# Nanobody replacements at a surface of CutC

A helical glutamate marks this site on the target, a PF03932 family CutC protein from the Bacteroidota/Chlorobiota group. The starting nanobody held it through CDR2, while CDR1 and CDR3 reached toward a loop rich in charged residues.

Target sequence: MNILLEIAIDGISEGLAAVRAGADRLEVCSRLDVGGLTPEEKLVQSLRKAMRIPIYCMVRPREGGFVYSPAEFQLMLADVEKFKSWKSDGIVAGFLKADGAIDTAQTIEFVRAAAPLPVTFHRAFDETPDLLHALENVIECGVARILTSGGKANAFAGKYMLRELVLRARERVEILAGGGVRPWNVRRIIDSTGVAEVHSAARDEKGLFQESVVAELRKEIPADKRRSG

Starting nanobody: QVQLVETGGGLVQPGGSLRLSCAASGFDFDYYIMGWARQVPGKGLEWVSYITRLGVSIYQDSVKGRFTISRDNAKSTVYLQMNSLKPEDTAVYYCATGKAALLPSGEASSWGQGTQVTVSS

The predicted pose of the binder on its target:
């Protein structure tokens, strides 16, 4: 089984280092200290110029919750158009209603605006009151991928729900395991959940990006010979 | 096992129309996103359109307003109505289900046989 390694970054030097160490895809953000916000134009354009692996851009205009006003939502739609013009490969976002349910109306409209770029629904998914119900709602919105810890603080703690999500998805959406994914737990997460993609910010115990963490993750996730087909 | 059989391709003049059909079997069709991808000569595989279980349809920019995807769950069939065809639409068209409808790979064995559409004067 070929497992894809996605690395979240918020700077050009971190992005270059992640690619050197074996990342298959980048999630491009600003302000990873608060979970990732919309990246600046300069970072996205520099990455596009410097590399050919897929880059997926966060659309998240501010800290806090994922209930967006109409005005905020229109700004997010405008950001999608910018990322499409800058040759991004995918878009990352998440939309909830005040009661914590998936905002299907905003999500559908966002997916339509992002086309042809696939949309990843980020960890706002983990804040929903019923992850299996949210799974069906997100699939119906045309979302391509869900970044989730299985509703727990980290993916290892959430591994049983991650397994259930993978089984219930029935190959209709990609489940991307994220939240506390580290070299010492990534193999166990993959083996117990059946996810085909994992996500890490590759930070050390002090919260700093480390190329060596990416390399260690890559070592624990060797390429499968079936990858080439 | 999953089988997807595409039909409806052919030779058509620019500005013309074709309707593609994809008969599906071997899985619970009603639960799955269905879609179309195309292999353009000299280029990789690109998705064209997909439609969710309840009819939310999404299109790549180059076909919006010209192509319409639809599905008939009772017949386990997905359709692609292609109007105002251009030479650039010349390709082998494949239908796909599930993740492949959203994230087509470069591996041709992950779809059916495909149907050739040629737009030429």
């Amino acid at each position: 089984m070929n497992i894809l390694l996605e690395i979240a970054i918020d700077g050009i030097s971190e992005g270059l280092a992640a690619v050197r160490a074996g990342a298959d895809r980048l999630e491009v953000c600003s302000r990873l200290d608060v979970g990732g916000l919309t990246p600046e134009e300069k970072l996205v354009q520099s990455l596009r110029k410097a590399m050919r692996i897929p880059i997926y851009c966060m659309v998240r205009p501010r800290e806090g919750g994922f209930v967006y006003s109409p005005a905020e939502f229109q700004l997010m739609l405008a950001d999608v158009e910018k990322f499409k013009s800058w040759k991004s490969d995918g878009i990352v976002a998440g939309f909830l209603k005040a009661d914590g349910a998936i905002d299907t109306a905003q999500t559908i409209e966002f997916v339509r605006a992002a086309a042809p770029l696939p949309v990843t629904f980020h960890r706002a998914f983990d804040e929903t009151p019923d992850l299996l119900h949210a799974l069906e709602n997100v699939i119906e919105c045309g979302v391509a991928r869900i970044l989730t810890s299985g509703g727990k603080a980290n993916a290892f703690a959430g591994k049983y729900m991650l397994r259930e999500l993978v089984l219930r998805a029935r190959e209709r959406v990609e489940i991307l395991a994220g939240g506390g994914v580290r070299p010492w737990n990534v193999r166990r997460i993959i083996d117990s959940t059946g996810v085909a993609e994992v996500h890490s910010a590759a930070r050390d115990e002090k919260g700093l990006f480390q190329e060596s963490v990416v390399a260690e993750l890559r070592k624990e996730i060797p390429a499968d010979k079936r990858r080439s087909g | 096992q999953v089988q997807l059989v595409e039909t409806g391709g052919g030779l058509v003049q620019p500005g013309g129309s074709l309707r593609l059909s994809c008969a599906a079997s071997g899985f619970d069709f009603d639960y799955y996103i269905m879609g179309w991808a195309r292999q353009v000569p000299g280029k990789g595989l690109e998705w064209v359109s997909y439609i969710t279980r309840l009819g939310v349809s999404i299109y790549q920019d180059s076909v919006k307003g010209r192509f319409t995807i639809s599905r008939d769950n009772a017949k386990s069939t997905v359709y692609l109505q292609m109007n105002s065809l251009k030479p650039e639409d010349t390709a082998v068209y494949y239908c796909a289900t599930g993740k492949a409808a959203l994230l087509p790979s470069g591996e041709a064995s992950s779809w059916g046989q495909g149907t050739q559409v040629t737009v030429s004067s």

All structures and binding changes were computed, with a model judging predicted interfaces, and none was measured. Numbering runs sequentially along each chain and follows no antibody scheme. Each round made one replacement in the reference, the best design up to that point, which at first was the starting nanobody.

## 1. L54Y

Tyrosine replaced Leu54 in CDR2, which lay against the target's Glu140 and hydrogen-bonded to it through the backbone. By the model, the variant was far less likely to bind. No reliable pose emerged, so its contacts were unknown. The larger ring may have crowded the close approach that the backbone bond required.

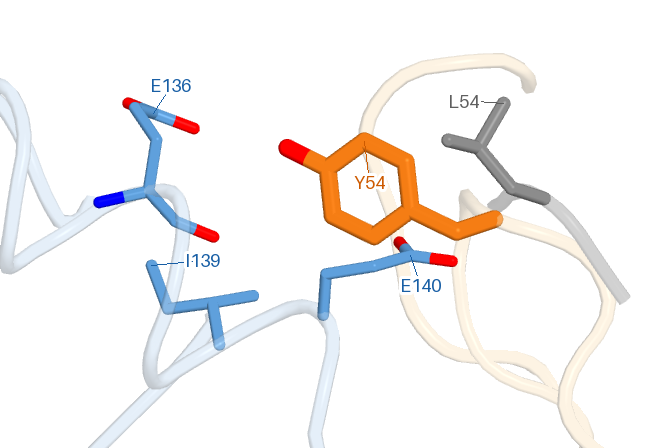
L54Y laid onto the reference pose near target Glu136, Ile139 and Glu140, with the old side chain gray, the new one orange and target residues blue. These views use one predicted model apiece and draw its polar contacts as dashes; the discussion ignores those that don't recur across predictions.

## 2. L103W

Leu103 in CDR3, resting on the target's Pro118 and Ala144, became tryptophan. The predicted likelihood of binding fell sharply, and the model could not place the nanobody with confidence. Although both side chains are hydrophobic, the rigid indole was perhaps too bulky for this spot.

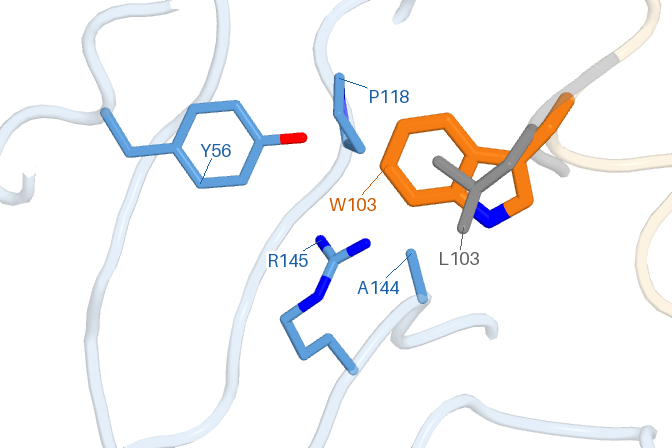
L103W beside target Pro118, Ala144 and Arg145.

## 3. G55A

This round added a methyl group to Gly55 in CDR2, which only grazed the target's Glu140. The model judged binding less likely. Ala55 made no consistent contact, and the binder's Lys99 lost its packing against target Arg172. A small shift in pose was possible, but the local contacts offered no explanation.

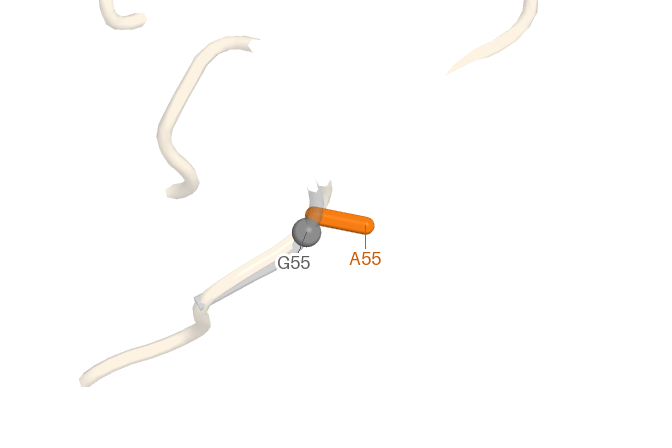
G55A, with no target residue close enough to draw.

## 4. I33H

Histidine took the place of Ile33 in CDR1, which lightly brushed the target's Ile139 and Gly142. Binding became much less likely in the model, and no dependable pose was found. The isoleucine may have supported the surrounding binder loops in a way that a polar ring could not.

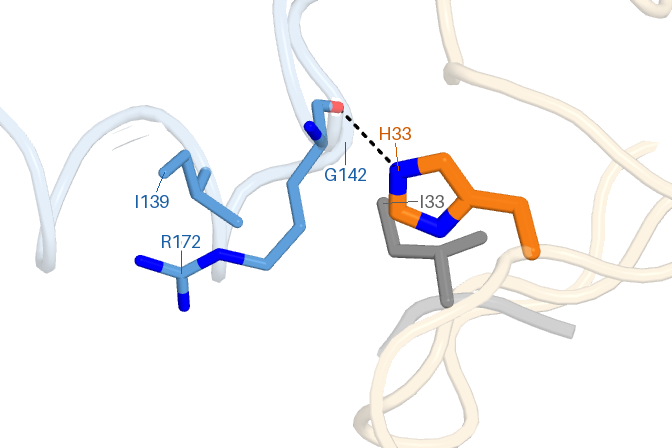
I33H near target Ile139, Gly142 and Arg172.

## 5. G55P

The binder's Gly55, at the fringe of target Glu140, was changed to proline. By the model, this variant was about as likely to bind as the reference, which stayed in place.

Pro55 had no lasting contact. The binder's Thr52 moved its hydrogen bond from the side chain of Glu140 to its backbone, and the backbone of binder Tyr31 gained a bond to target Arg172. Since rigid proline was tolerated, a simple need for glycine's flexibility could not explain the alanine result.

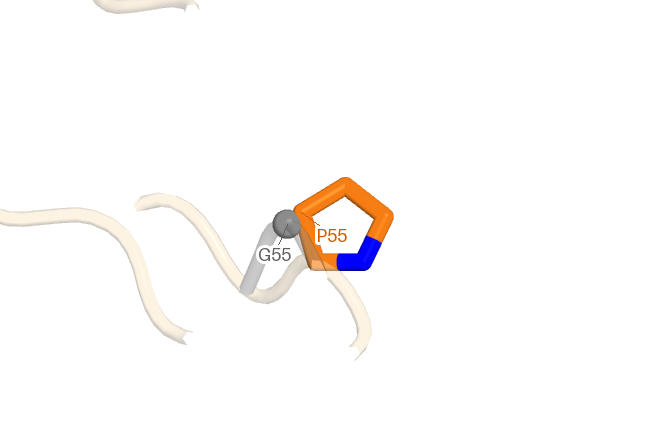
G55P, with no target residue within drawing range.

## 6. K99Y

Lys99 in CDR3 was exchanged for tyrosine. The lysine ran along the target loop from Glu171 to Glu174, forming salt bridges with both glutamates and a backbone-to-backbone hydrogen bond with Glu171. The model rated the variant far less likely to bind and gave it no trustworthy pose. The charge pairing was necessarily gone, and a broad ring may also have fitted poorly against the loop.

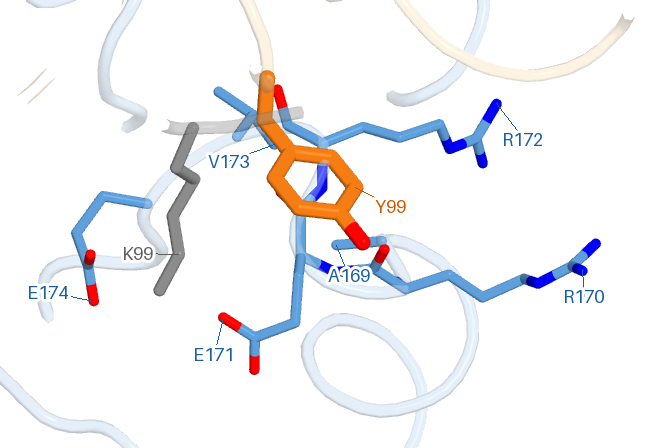
K99Y laid onto the reference pose beside target Glu171, Arg172, Val173 and Glu174.

## 7. V56R

Arginine replaced Val56 in CDR2, which made a nonpolar contact with Ile108 on a target helix. A large drop in the modelled likelihood of binding followed, and the pose became uncertain. A long, positive side chain probably suited neither the isoleucine nor the like charge of target Arg112 nearby.

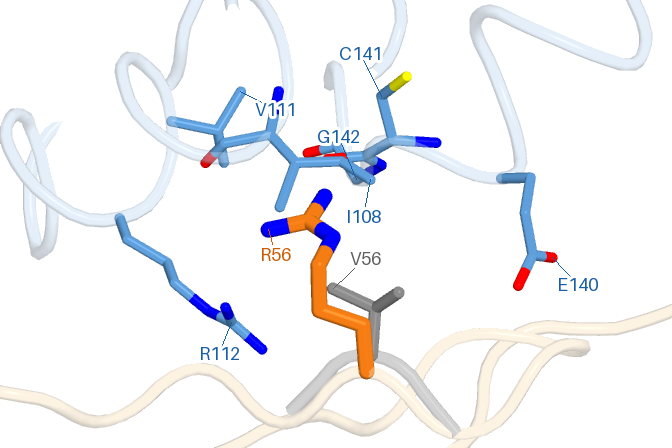
V56R laid onto the reference pose near target Ile108, Val111, Arg112 and Glu140.

## 8. I58K

Ile58 in CDR2, which leaned on Val111 and Arg112 of the same target helix, became lysine. The variant was much less likely to bind, by the model, and could not be positioned reliably. The likely cost was the loss of branched, nonpolar packing together with a new positive charge beside Arg112.

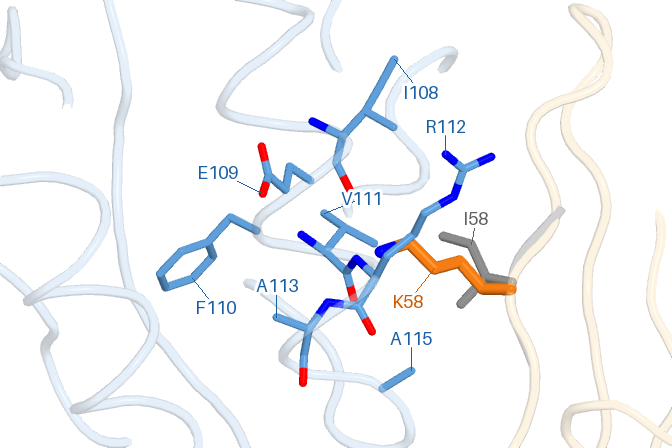
I58K laid onto the reference pose near target Ile108, Val111, Arg112 and Ala115.

## 9. S57A

This replacement removed the hydroxyl of Ser57 in CDR2, whose backbone hydrogen-bonded to the target's Arg112. The predicted likelihood of binding was essentially unchanged, and the serine was kept. Ala57 retained only a faint contact with Arg112, which suggested that neither the hydroxyl nor that bond contributed much.

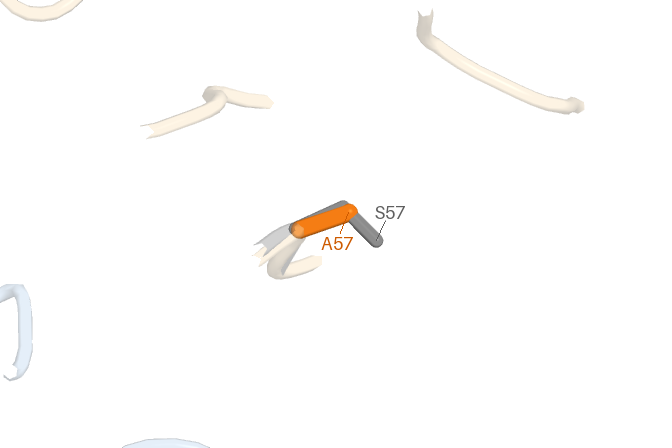
S57A, with no target residue near enough to be shown.

## 10. R53Y

Tyrosine was substituted for Arg53 in CDR2, which had only marginal contact with the target's Glu140. The model found binding far less likely and settled on no clear pose. So light a contact did not account for the loss, although the arginine may have offered longer-range attraction to the target's Glu136 and Glu140.

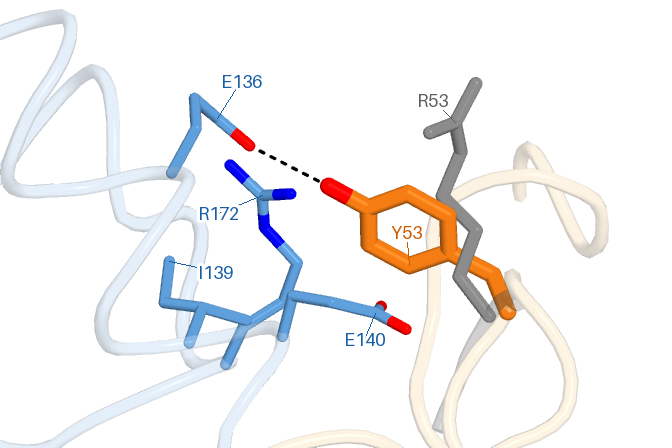
R53Y near target Glu136, Ile139, Glu140 and Arg172.

## 11. K99S

The binder's Lys99, with its salt bridges to target Glu171 and Glu174 and its backbone bond to Glu171, was shortened to serine. By the model, this design was more likely to bind, and it became the reference.

Ser99 touched only target Arg172, and the contacts around it rearranged. The binder's Ala100 settled against target Gly142 and Ala144, and binder Tyr32 gained a hydrogen bond to Arg170. Meanwhile, binder Leu102 left Ala144, and Leu103 left both Pro118 and Ala144. A small residue apparently let CDR3 seat differently, outweighing the lost salt bridges. That pointed to bulk, more than lost charge, as the difficulty with tyrosine.

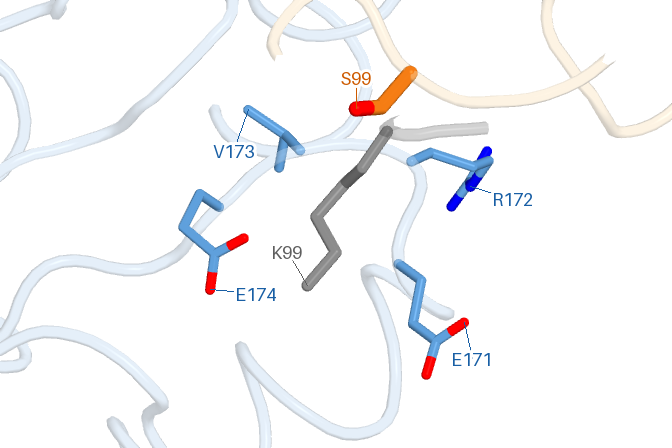
K99S beside target Glu171, Arg172, Val173 and Glu174.

## 12. S99A

Alanine replaced the binder's Ser99, which sat against the target's Arg172. The modelled chance of binding dropped steeply. Ala99 merely skimmed target Glu171 and Arg172, and binder Ala100 lost its contact with Ala144. Small size alone was therefore insufficient. The hydroxyl may have helped to hold the shape of CDR3, although it showed no hydrogen bond to the target.

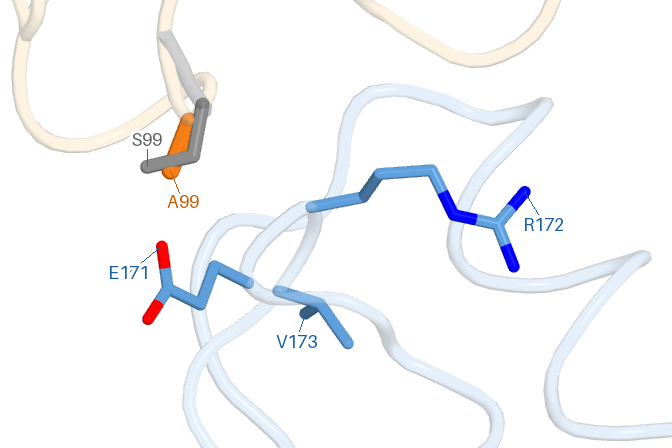
S99A beside target Glu171, Arg172 and Val173.

## 13. Y31F

Tyr31 in CDR1 was changed to phenylalanine. In the reference, it lay against the target's Arg170 and Arg172 and hydrogen-bonded to the latter. The model considered the variant more likely to bind, so it was carried forward with Ser99.

Phe31 kept contact with both arginines without the hydrogen bond, while binder Ile58 lost touch with target Arg112. Aromatic rings pair well with arginine side chains, and the ring seemed to be the useful part here. The hydroxyl's bond may not have repaid the cost of shedding water.

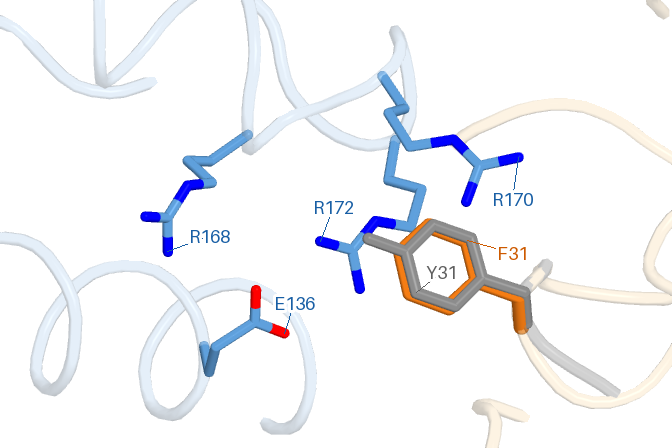
Y31F near target Glu136, Arg168, Arg170 and Arg172.

## 14. R53N

The binder's Arg53, still at the edge of target Glu140, became asparagine. Binding was less likely by the model's estimate. Asn53 grazed Glu140 much as before, but binder Ile58 lost its contact with target Val111. Both neutral replacements at this position had fared worse than arginine, consistent with a role for its charge, though no salt bridge was seen.

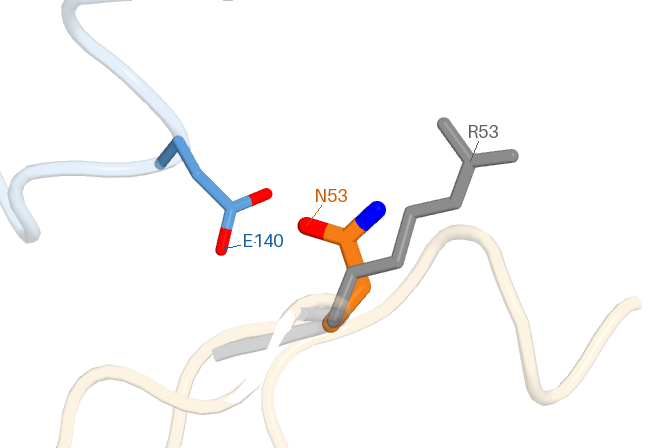
R53N beside target Glu140.

## 15. S57W

Tryptophan replaced the binder's Ser57, whose backbone was bonded to the target's Arg112. The model put the likelihood of binding below that of the reference. Trp57 preserved the bond and added packing against Arg112, so the contacts did not explain the decline. Given that alanine had been tolerated, the position may favor small side chains.

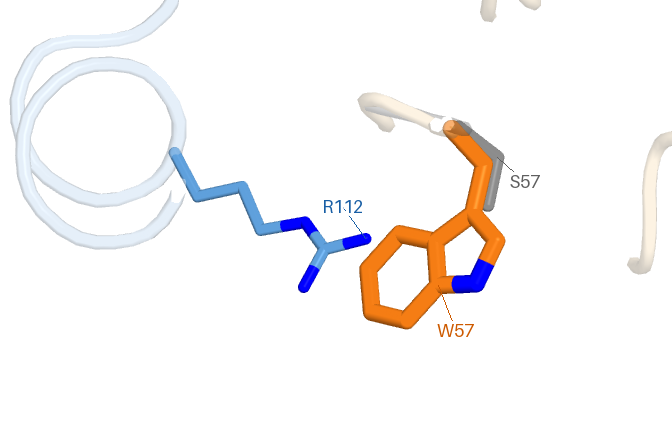
S57W beside target Arg112.

## 16. P104L

Pro104 in CDR3, which rested on the target's Pro116, was changed to leucine. The result was more likely to bind, according to the model, and took over as the reference.

Leu104 reached both Pro116 and Pro118, while binder Ala100 gave up its contact with target Gly142. The longer side chain probably covered more of this nonpolar loop, including the proline that binder Leu103 had left in round 11. A freer backbone may also have helped.

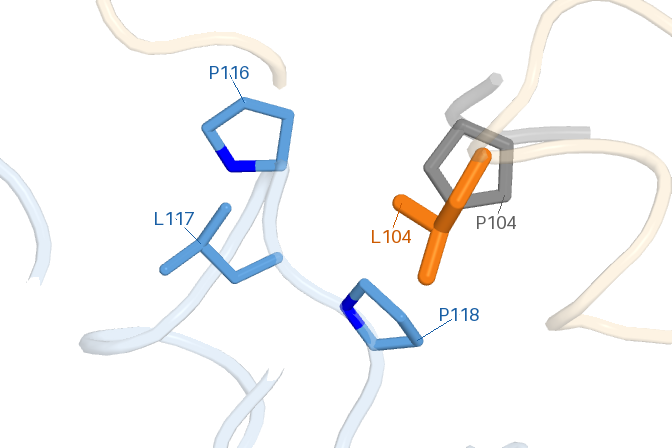
P104L beside target Pro116, Leu117 and Pro118.

## 17. F31D

Aspartate replaced the binder's Phe31, which spanned the target's Arg170 and Arg172. The model judged this variant less likely to bind, and the phenylalanine stayed.

Asp31 touched Arg170 and formed a salt bridge with it, but no longer reached Arg172. The binder's Tyr32 lost its hydrogen bond to Arg170, while the backbone of binder Arg53 gained one to target Glu140. The new charge pair apparently could not make up for a ring lying across both arginines.

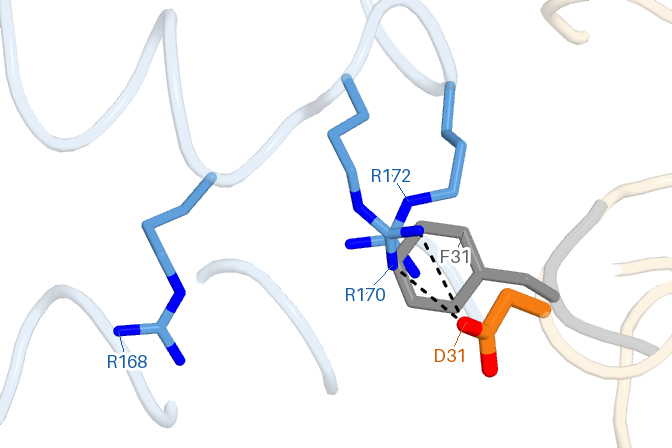
F31D near target Arg168, Arg170 and Arg172.

## The final design and the target's preferences

The best design was that of round 16, carrying Y31F, K99S and P104L. By the model, it was far more likely to bind than the starting nanobody, and its interface was predicted with confidence.

Final nanobody: QVQLVETGGGLVQPGGSLRLSCAASGFDFDFYIMGWARQVPGKGLEWVSYITRLGVSIYQDSVKGRFTISRDNAKSTVYLQMNSLKPEDTAVYYCATGSAALLLSGEASSWGQGTQVTVSS

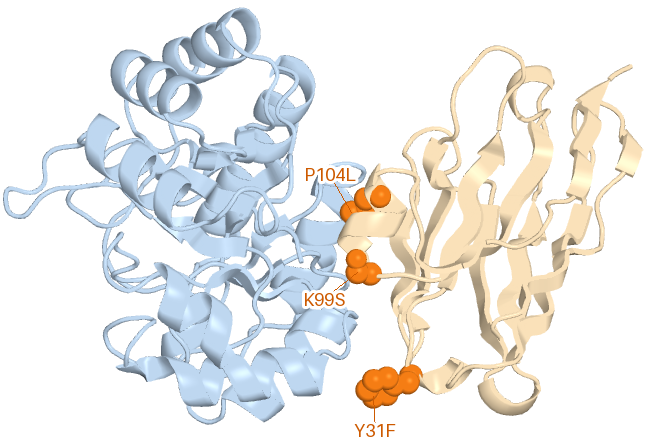
The final complex, with the target pale blue, the binder pale orange and the side chains that differ from the start as orange spheres.

At the target's Arg170 and Arg172, the predictions favored a plain aromatic ring at binder position 31 and a small hydroxyl-bearing residue at 99, supported by a hydrogen bond from Tyr32 and a salt bridge from Asp28. Around target Glu140, they favored keeping the binder's Arg53 and Leu54, with Thr52 adding hydrogen bonds and Ile33 retained nearby.

Nonpolar patches were best met by aliphatic binder residues: Val56 on Ile108, Ile58 on Val111, Ala100 and Ala101 on Ala144, and Leu104 across Pro116 and Pro118. The binder's Trp47 on Ala115 and Pro116, Tyr50 on Gly142 and Asp61 paired with Lys84 also persisted but were never varied.

The predictions disfavored positive charge at binder positions 56 and 58, larger aromatic rings at 54, 57, 99 and 103, and alanine at 55 or 99. At the target's charged loop, they favored close fit over additional salt bridges.